Mutating a minibinder against a DUF4348 protein

The starting design is a 76-residue minibinder modelled against a DUF4348 domain-containing protein from Pedobacter frigiditerrae.

Target sequence: MIKILYRFFFIVLLSTAISSCSENYEDIDPSSFNQKISLRYDVKTPEELLKSYYIDSNEVSLQITVSKKIIEKNNYQITLINERVDDDAVRKEKIMMFAKFDGTHWKVNEIRRNWKCEGGRGGSTEWGINECP

Starting design: MEKQIGDVIFKLKDGKIIGEPLKKGIYRISITKVKKKDDKYYAFYEIYKEDEDENVILRLGYFEITKEEAEKILSQ

A model of the two together, with the target as the first chain:
Amino acid sequence: MIKILYRFFFIVLLSTAISSCSENYEDIDPSSFNQKISLRYDVKTPEELLKSYYIDSNEVSLQITVSKKIIEKNNYQITLINERVDDDAVRKEKIMMFAKFDGTHWKVNEIRRNWKCEGGRGGSTEWGINECP
Amino acid sequence: MEKQIGDVIFKLKDGKIIGEPLKKGIYRISITKVKKKDDKYYAFYEIYKEDEDENVILRLGYFEITKEEAEKILSQ
């Protein structure tokens, strides 16, 4: 219990410190998604990974950009940007995954989300987690 | 039939919908399914395009097709 609380407190403190120099994110527990992809053997690319997370069905209409950054051997930062969210208040949405690929399966260690608001309504037009009016 | 989505044109050839890029590049183009909904028929597509920075641009969507076209495809 104390070790778990200490880890969450450390993460919150680090996020707060980084906020003065970087983007704010909400953290999403990856465990449910890892369970979902453990039953699939057809997820081999970064775009397939983020598609399986972000898109619930093939019956949607959207355009996303997926990029990959190598952190170290077999460790990746994978970023999805929805460049035009179908919403009146939210302009863009970003999903970031920190994941390992062993040649067969992905394991996601961290999922982060933030967004940009539409201009002209008082919302933030920078990447962040502020509610969009 | 003939339907353009961005840089890709979809045509019906030999009972299949085939997407062809109109510009140079690395593309993967497919029709993921054909479905009847509310007495209309739709073809669902995926378009993967790799840009100069090796990012992948993914388009998902659908367009209406005729009943005759859908029947040709589903009879395969």
């Amino acid at each position: 219990m104390i070790k778990i609380l200490y880890r969450f407190f450390f993460i919150v403190l680090l996020s707060t410190a980084i906020s003065s120099c970087s983007e704010n994110y909400e953290d999403i527990d990856p465990s449910s998604f890892n369970q979902k992809i453990s039953l699939r053997y057809d997820v081999k690319t970064p775009e397939e990974l983020l598609k399986s997370y972000y898109i619930d069905s093939n019956e949607v209409s959207l355009q996303i950009t997926v990029s990959k950054k190598i952190i170290e051997k077999n460790n990746y930062q994978i970023t999805l940007i929805n460049e035009r969210v179908d919403d009146d208040a939210v302009r863009k949405e970003k999903i970031m995954m920190f994941a390992k690929f062993d040649g067969t399966h992905w394991k996601v260690n961290e999922i982060r989300r933030n967004w940009k608001c539409e201009g002209g309504r008082g919302g933030s037009t920078e990447w962040g987690i502020n509610e969009c009016p | 039939m003939e339907k353009q989505i961005g840089d890709v044109i979809f045509k019906l050839k030999d009972g299949k919908i085939i997407g062809e890029p109109l510009k140079k590049g690395i593309y993967r183009i497919s029709i993921t399914k054909v479905k009847k909904k509310d007495d209309k028929y739709y073809a669902f597509y995926e378009i993967y395009k790799e840009d100069e920075d090796e990012n992948v641009i993914l388009r998902l969507g659908y367009f209406e097709i005729t009943k005759e076209e859908a029947e040709k495809i589903l009879s395969q």

All structures and binding outcomes here are computed predictions, not laboratory measurements.

The binder's sixth strand runs along a target strand and its preceding loop, with backbone hydrogen bonds joining binder V56, L58, L60 and G61 to target V66, I64, L62 and V60, respectively. From the fourth strand, binder K33 and K35 form salt bridges with target E59, while E46 on the fifth pairs with target K51 in a helix.

Each design is made from the best so far, called the template, and compared with it. Residues belong to the binder unless marked as the target's.

Problem: K49, on the fifth strand, has no steady target contact. How does K49Y stack up against the template on binding?

Solution: Roughly level in the prediction, so the template stays. Y49 makes no steady contact either, but the pose shifts. E54 and V56 reach target K68, while packing against target E47 and E59 is reduced.

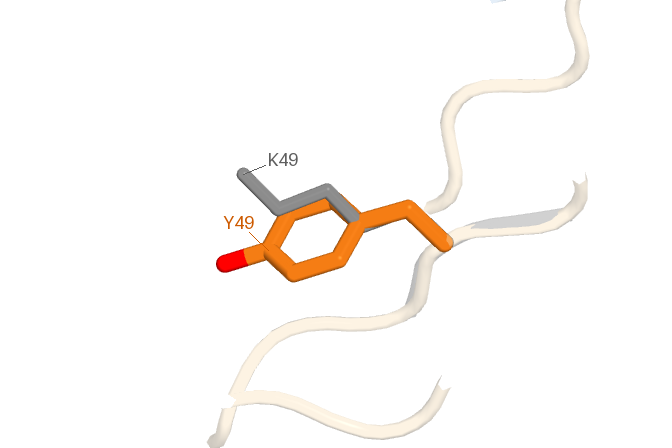
K49Y, with no target residue near enough to draw; close-ups show old side chains in gray, new ones in orange and target residues in blue. Dashes in these pictures mark polar contacts in a single prediction; a bond that most other predictions lack is treated as absent in the text.

Problem: E46 pairs with target K51, and R59 lies against target Q63 and hydrogen-bonds to it. Should we expect E46T/R59N to leave binding intact, or change it?

Solution: Predicted binding changes greatly for the worse, and no reliable pose emerges. Losing the salt bridge may matter, but the two mutations' effects cannot be separated.

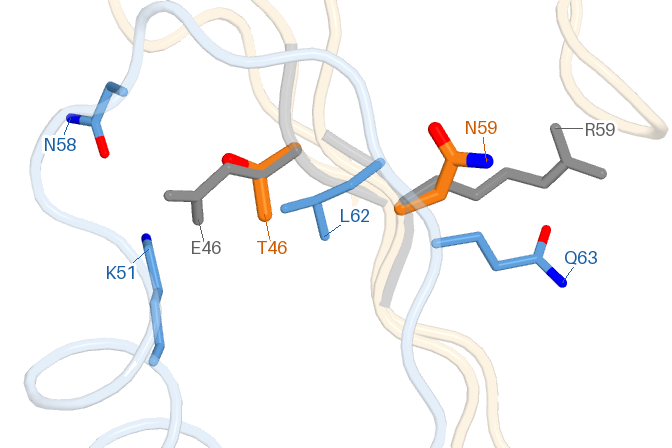
E46T/R59N with target K51, N58, L62 and Q63.

Problem: L60 rests against target I55 and V60, and its backbone bonds to target L62. What happens to binding with L60F?

Solution: It is predicted to improve, and this becomes the template. In a shifted pose, F60 also touches target K51, Y54 and I64, and its backbone bond moves to target I64. The larger ring plausibly covers more nonpolar surface, outweighing the loss of both salt bridges to target E59.

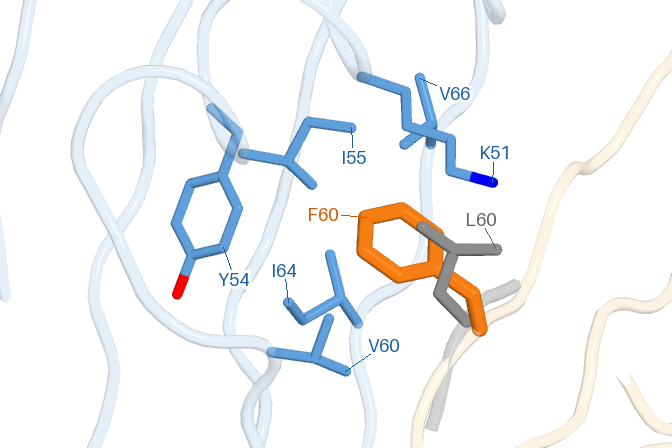
L60F with target K51, Y54, I55, V60, I64 and V66.

Problem: F60 occupies that patch, while nearby Y62 touches target V60, S61 and L62, sharing a backbone bond with the last. Does F60L/Y62W raise binding?

Solution: It doesn't; predicted binding falls sharply, and the binder's placement becomes uncertain. Leucine was workable in the starting design, so the bulky tryptophan is a suspect, though it is not tested alone.

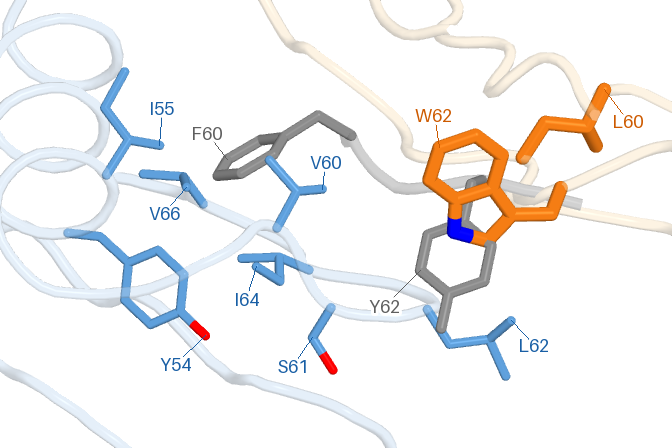
F60L/Y62W with target Y54, I55, V60, S61, L62, I64 and V66.

Problem: Consider F60V, which replaces the ring touching target K51, Y54, I55, V60 and I64. Does it raise, lower or preserve binding?

Solution: It lowers predicted binding substantially. Of those partners, the new valine keeps only target I64, and Y62 loses its backbone bond. Valine is probably too short to span the patch.

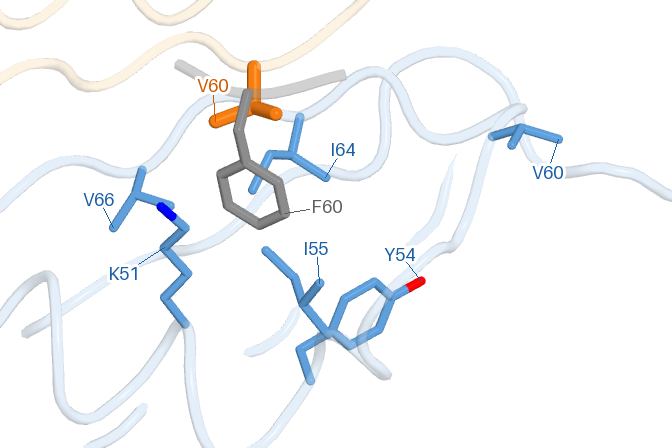
F60V with target K51, Y54, I55, V60, I64 and V66.

Problem: K49 still has no steady partner on the target. How does K49Y compare with the template now that F60 is present?

Solution: It comes out ahead in the prediction and is carried forward. Y49 makes no lasting contact, but the pose shifts: Y27 hydrogen-bonds to target E47 and K33 regains target E59, while some other contacts go. The effect seems indirect and dependent on the surrounding sequence.

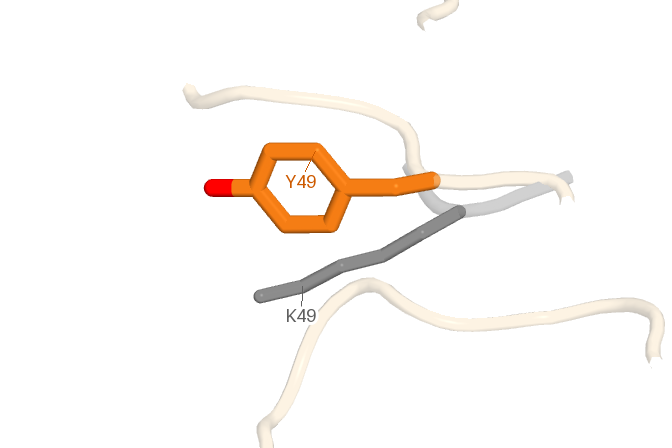
K49Y, with no target residue close enough to show.

Problem: I57, on the sixth strand, leans against target Q63. Should we expect I57F to preserve binding, or change it?

Solution: Expect a large change for the worse, with no dependable pose predicted. Isoleucine's branched side chain suits a strand, and an aromatic ring may fit poorly beside target Q63.

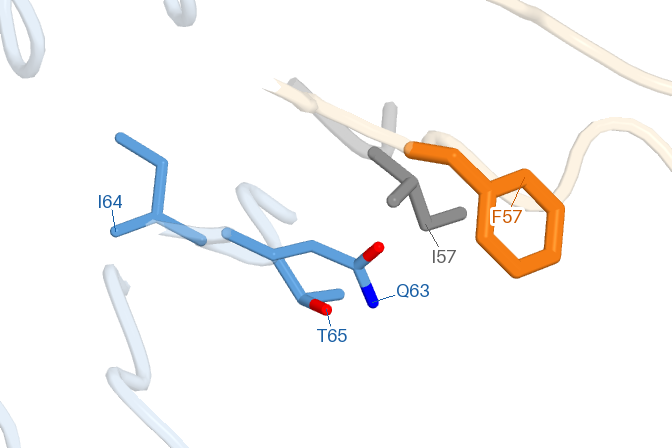
I57F with target Q63, I64 and T65.

Problem: S30, on the fourth strand, has no steady target contact, while F60 now touches target K51, I55, V60 and L62. What happens when the binder carries S30E/F60L?

Solution: Predicted binding improves, and both mutations enter the template. L60 touches target I55 and V60 and keeps the backbone bond to target L62, while E30 finds no steady partner. The contacts don't explain the gain, and neither mutation can be credited alone.

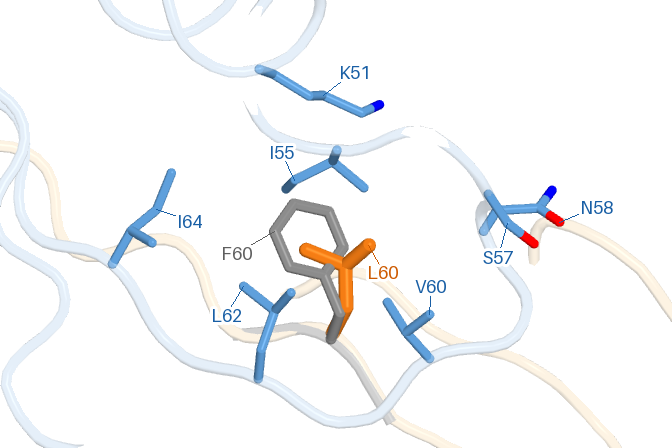
F60L with target K51, I55, S57, N58, V60, L62 and I64.

Problem: R59 now only grazes target L62 and Q63. Does R59M raise binding?

Solution: No, modelled binding drops steeply, leaving no trustworthy pose. Such light contacts don't account for the loss. Arginine's charge or polarity may support the binder's own strand or its approach to the target.

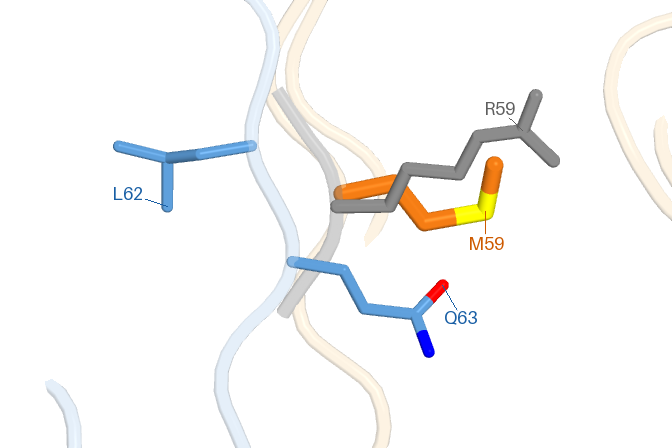
R59M with target L62 and Q63.

Problem: Consider K35M, at a lysine that lies against target E59 and forms a salt bridge with it. Does binding rise, fall or hold?

Solution: It is predicted to hold about level, and the template is unchanged. M35 keeps the packing without the charge. This salt bridge seems dispensable, perhaps because K33 pairs with the same glutamate.

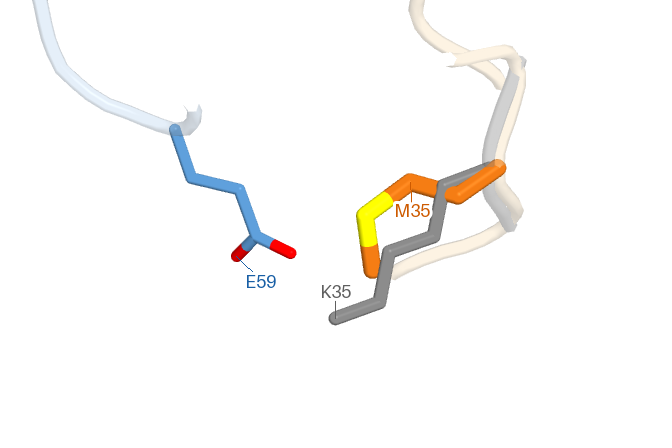
K35M with target E59.

Problem: L58 nestles against target K51 and I64, with a backbone bond to the latter. How does L58D stack up against the template?

Solution: Behind it on predicted binding. The binder adopts a different pose, where D58 forms a salt bridge with target K51 and a backbone bond with target V66. The new charge pair apparently cannot replace leucine's nonpolar packing.

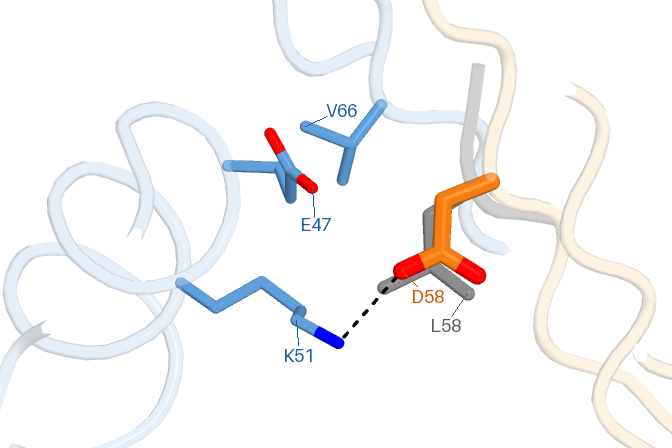
L58D with target E47, K51 and V66.

Problem: K33 hydrogen-bonds to target N58 and pairs with target E59, while Y48 rests on target E47. Should we expect K33N/Y48N to leave binding intact?

Solution: No, computed binding is far worse. N33 only brushes target E59, and N48 has no steady contact. Asparagine probably lacks the reach at both sites, though either mutation could dominate the loss.

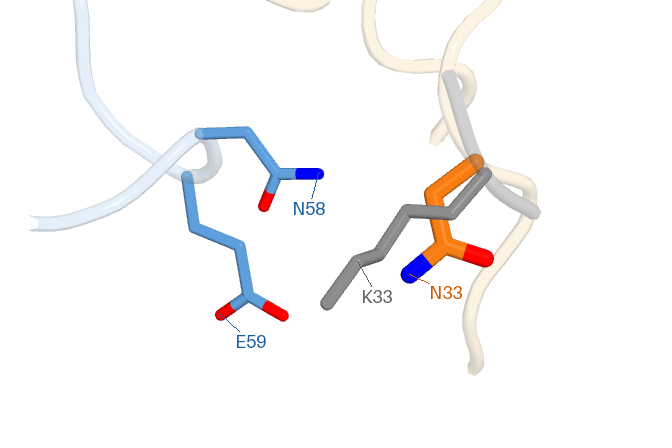
K33N with target N58 and E59.

Problem: E46 forms a salt bridge with target K51, and L60 sits against target I55 and V60. What happens to binding with E46Q/L60R?

Solution: It is predicted to deteriorate severely, with no convincing placement for the binder. One mutation removes a charge pair and the other brings charge to a nonpolar patch, so both could contribute.

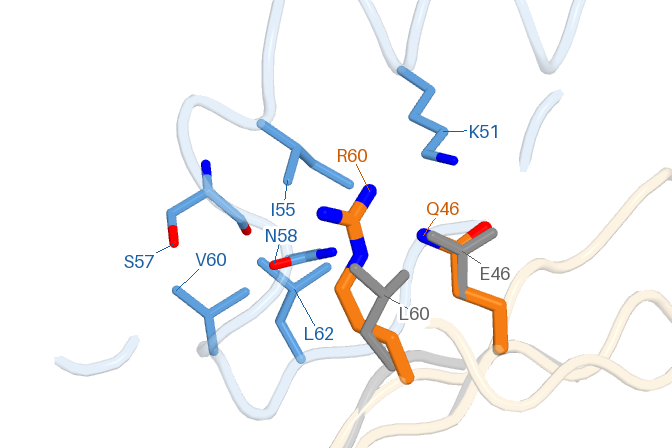
E46Q/L60R with target K51, I55, S57, N58, V60 and L62.

Problem: V56 touches target E47 and shares a backbone bond with target V66. Does V56D raise binding?

Solution: It doesn't; predicted binding is much weaker and the pose is unresolved. Aspartate may be repelled by target E47, and it is also a poorer strand former than valine.

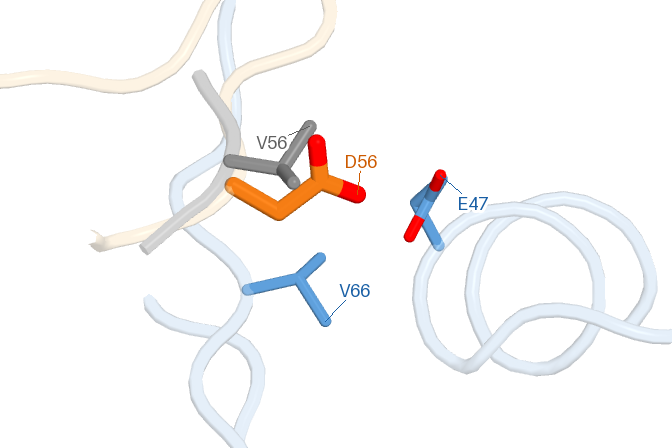
V56D with target E47 and V66.

Problem: Consider L60R alone, replacing the leucine that covers target I55 and V60. Does it raise, lower or preserve binding?

Solution: It greatly lowers predicted binding. R60 keeps the backbone bond to target L62 and adds a hydrogen bond to the backbone of target D56, but the nonpolar packing disappears. K35's salt bridge and L58's contact with target K51 also go. The patch appears to need a hydrophobic partner.

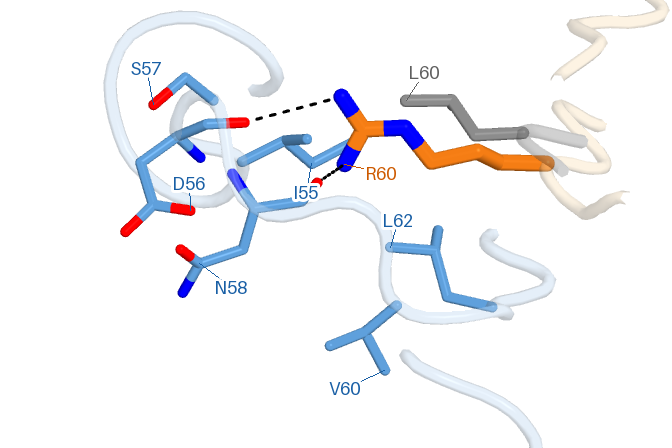
L60R with target I55, D56, S57, N58, V60 and L62.

Problem: R59 makes only glancing contact with target L62 and Q63. How does R59I compare with the template?

Solution: Far behind it in the prediction, without a credible pose. Even a side chain well suited to strands fails to replace arginine, suggesting a role that the interface contacts don't reveal.

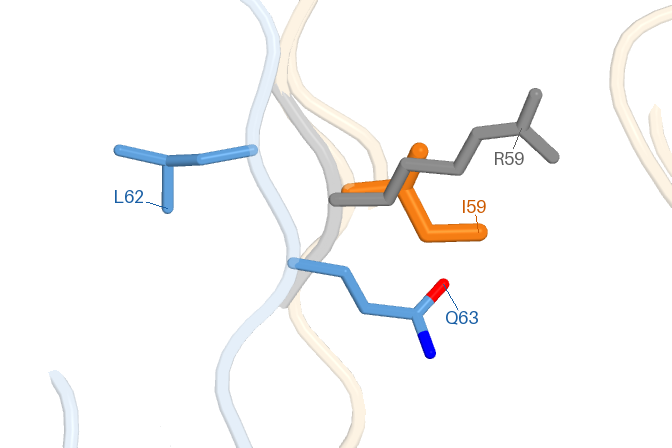
R59I with target L62 and Q63.

Problem: L60 and Y62 both touch target V60, and L60 also meets target I55. Should we expect L60Q/Y62F to leave binding intact, or change it?

Solution: Expect much weaker binding, with no clear pose computed. A polar glutamine on the nonpolar patch is a plausible cause, but the loss of tyrosine's hydroxyl may also count.

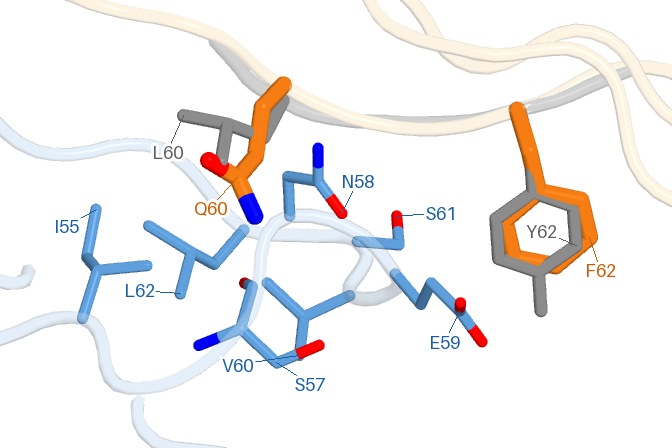
L60Q/Y62F with target I55, S57, N58, E59, V60, S61 and L62.

Problem: Y62 lies against target V60 in the loop. What happens to binding with Y62I?

Solution: It deteriorates sharply in the prediction. I62 still touches target V60, but the pose shifts. Despite some new packing elsewhere, the salt bridges from R28 to target E48 and from K33 to target E59 break. Tyrosine may help hold the orientation that allows those pairs.

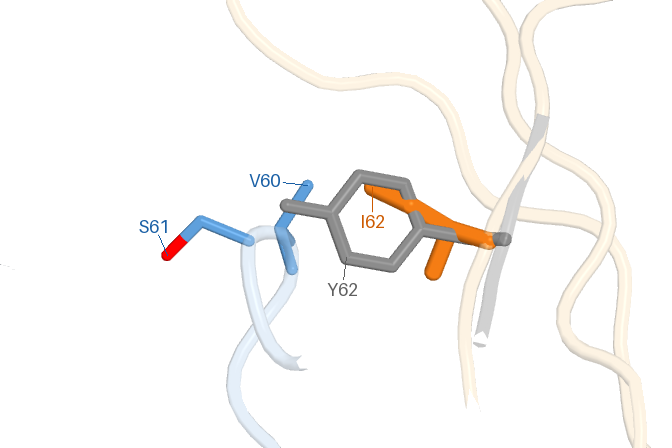
Y62I with target V60 and S61.

The best design overall is the template produced by S30E/F60L. Because position 60 returns to leucine, it differs from the start only by S30E/K49Y. Its modelled interface is confident and its predicted binding is far better than the start's, although neither changed residue steadily touches the target.

Final design: MEKQIGDVIFKLKDGKIIGEPLKKGIYRIEITKVKKKDDKYYAFYEIYYEDEDENVILRLGYFEITKEEAEKILSQ

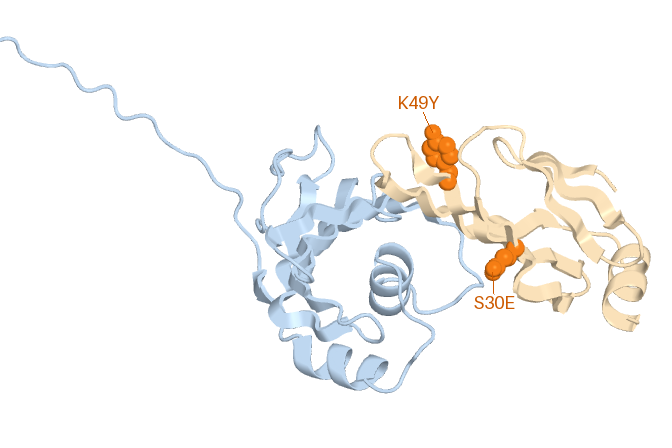
The final complex, with the target in pale blue, the binder in pale orange and the S30E/K49Y side chains as orange spheres.

For this target, the predictions favor a binder strand whose backbone pairs with target L62, I64 and V66. Its side chains are largely nonpolar: V56 against target E47, I57 against target Q63, L58 against target K51 and I64, and Y62 against target V60. Position 60 needs a hydrophobic side chain long enough to reach target I55 and V60, either leucine or phenylalanine.

Around that strand, they favor complementary charges, with K33 facing target E59, E46 facing target K51 and R28 facing target E48, along with Y27 and Y48 at target E47. None of these is tested singly, whereas K35 can give up its charge with little predicted effect. They also favor keeping R59, E30 and Y49, whose value the contacts leave unexplained.

The changes to avoid, by these predictions, are aspartate at binder position 56 or 58, phenylalanine at 57, methionine or isoleucine at 59, valine or arginine at 60, and isoleucine at 62.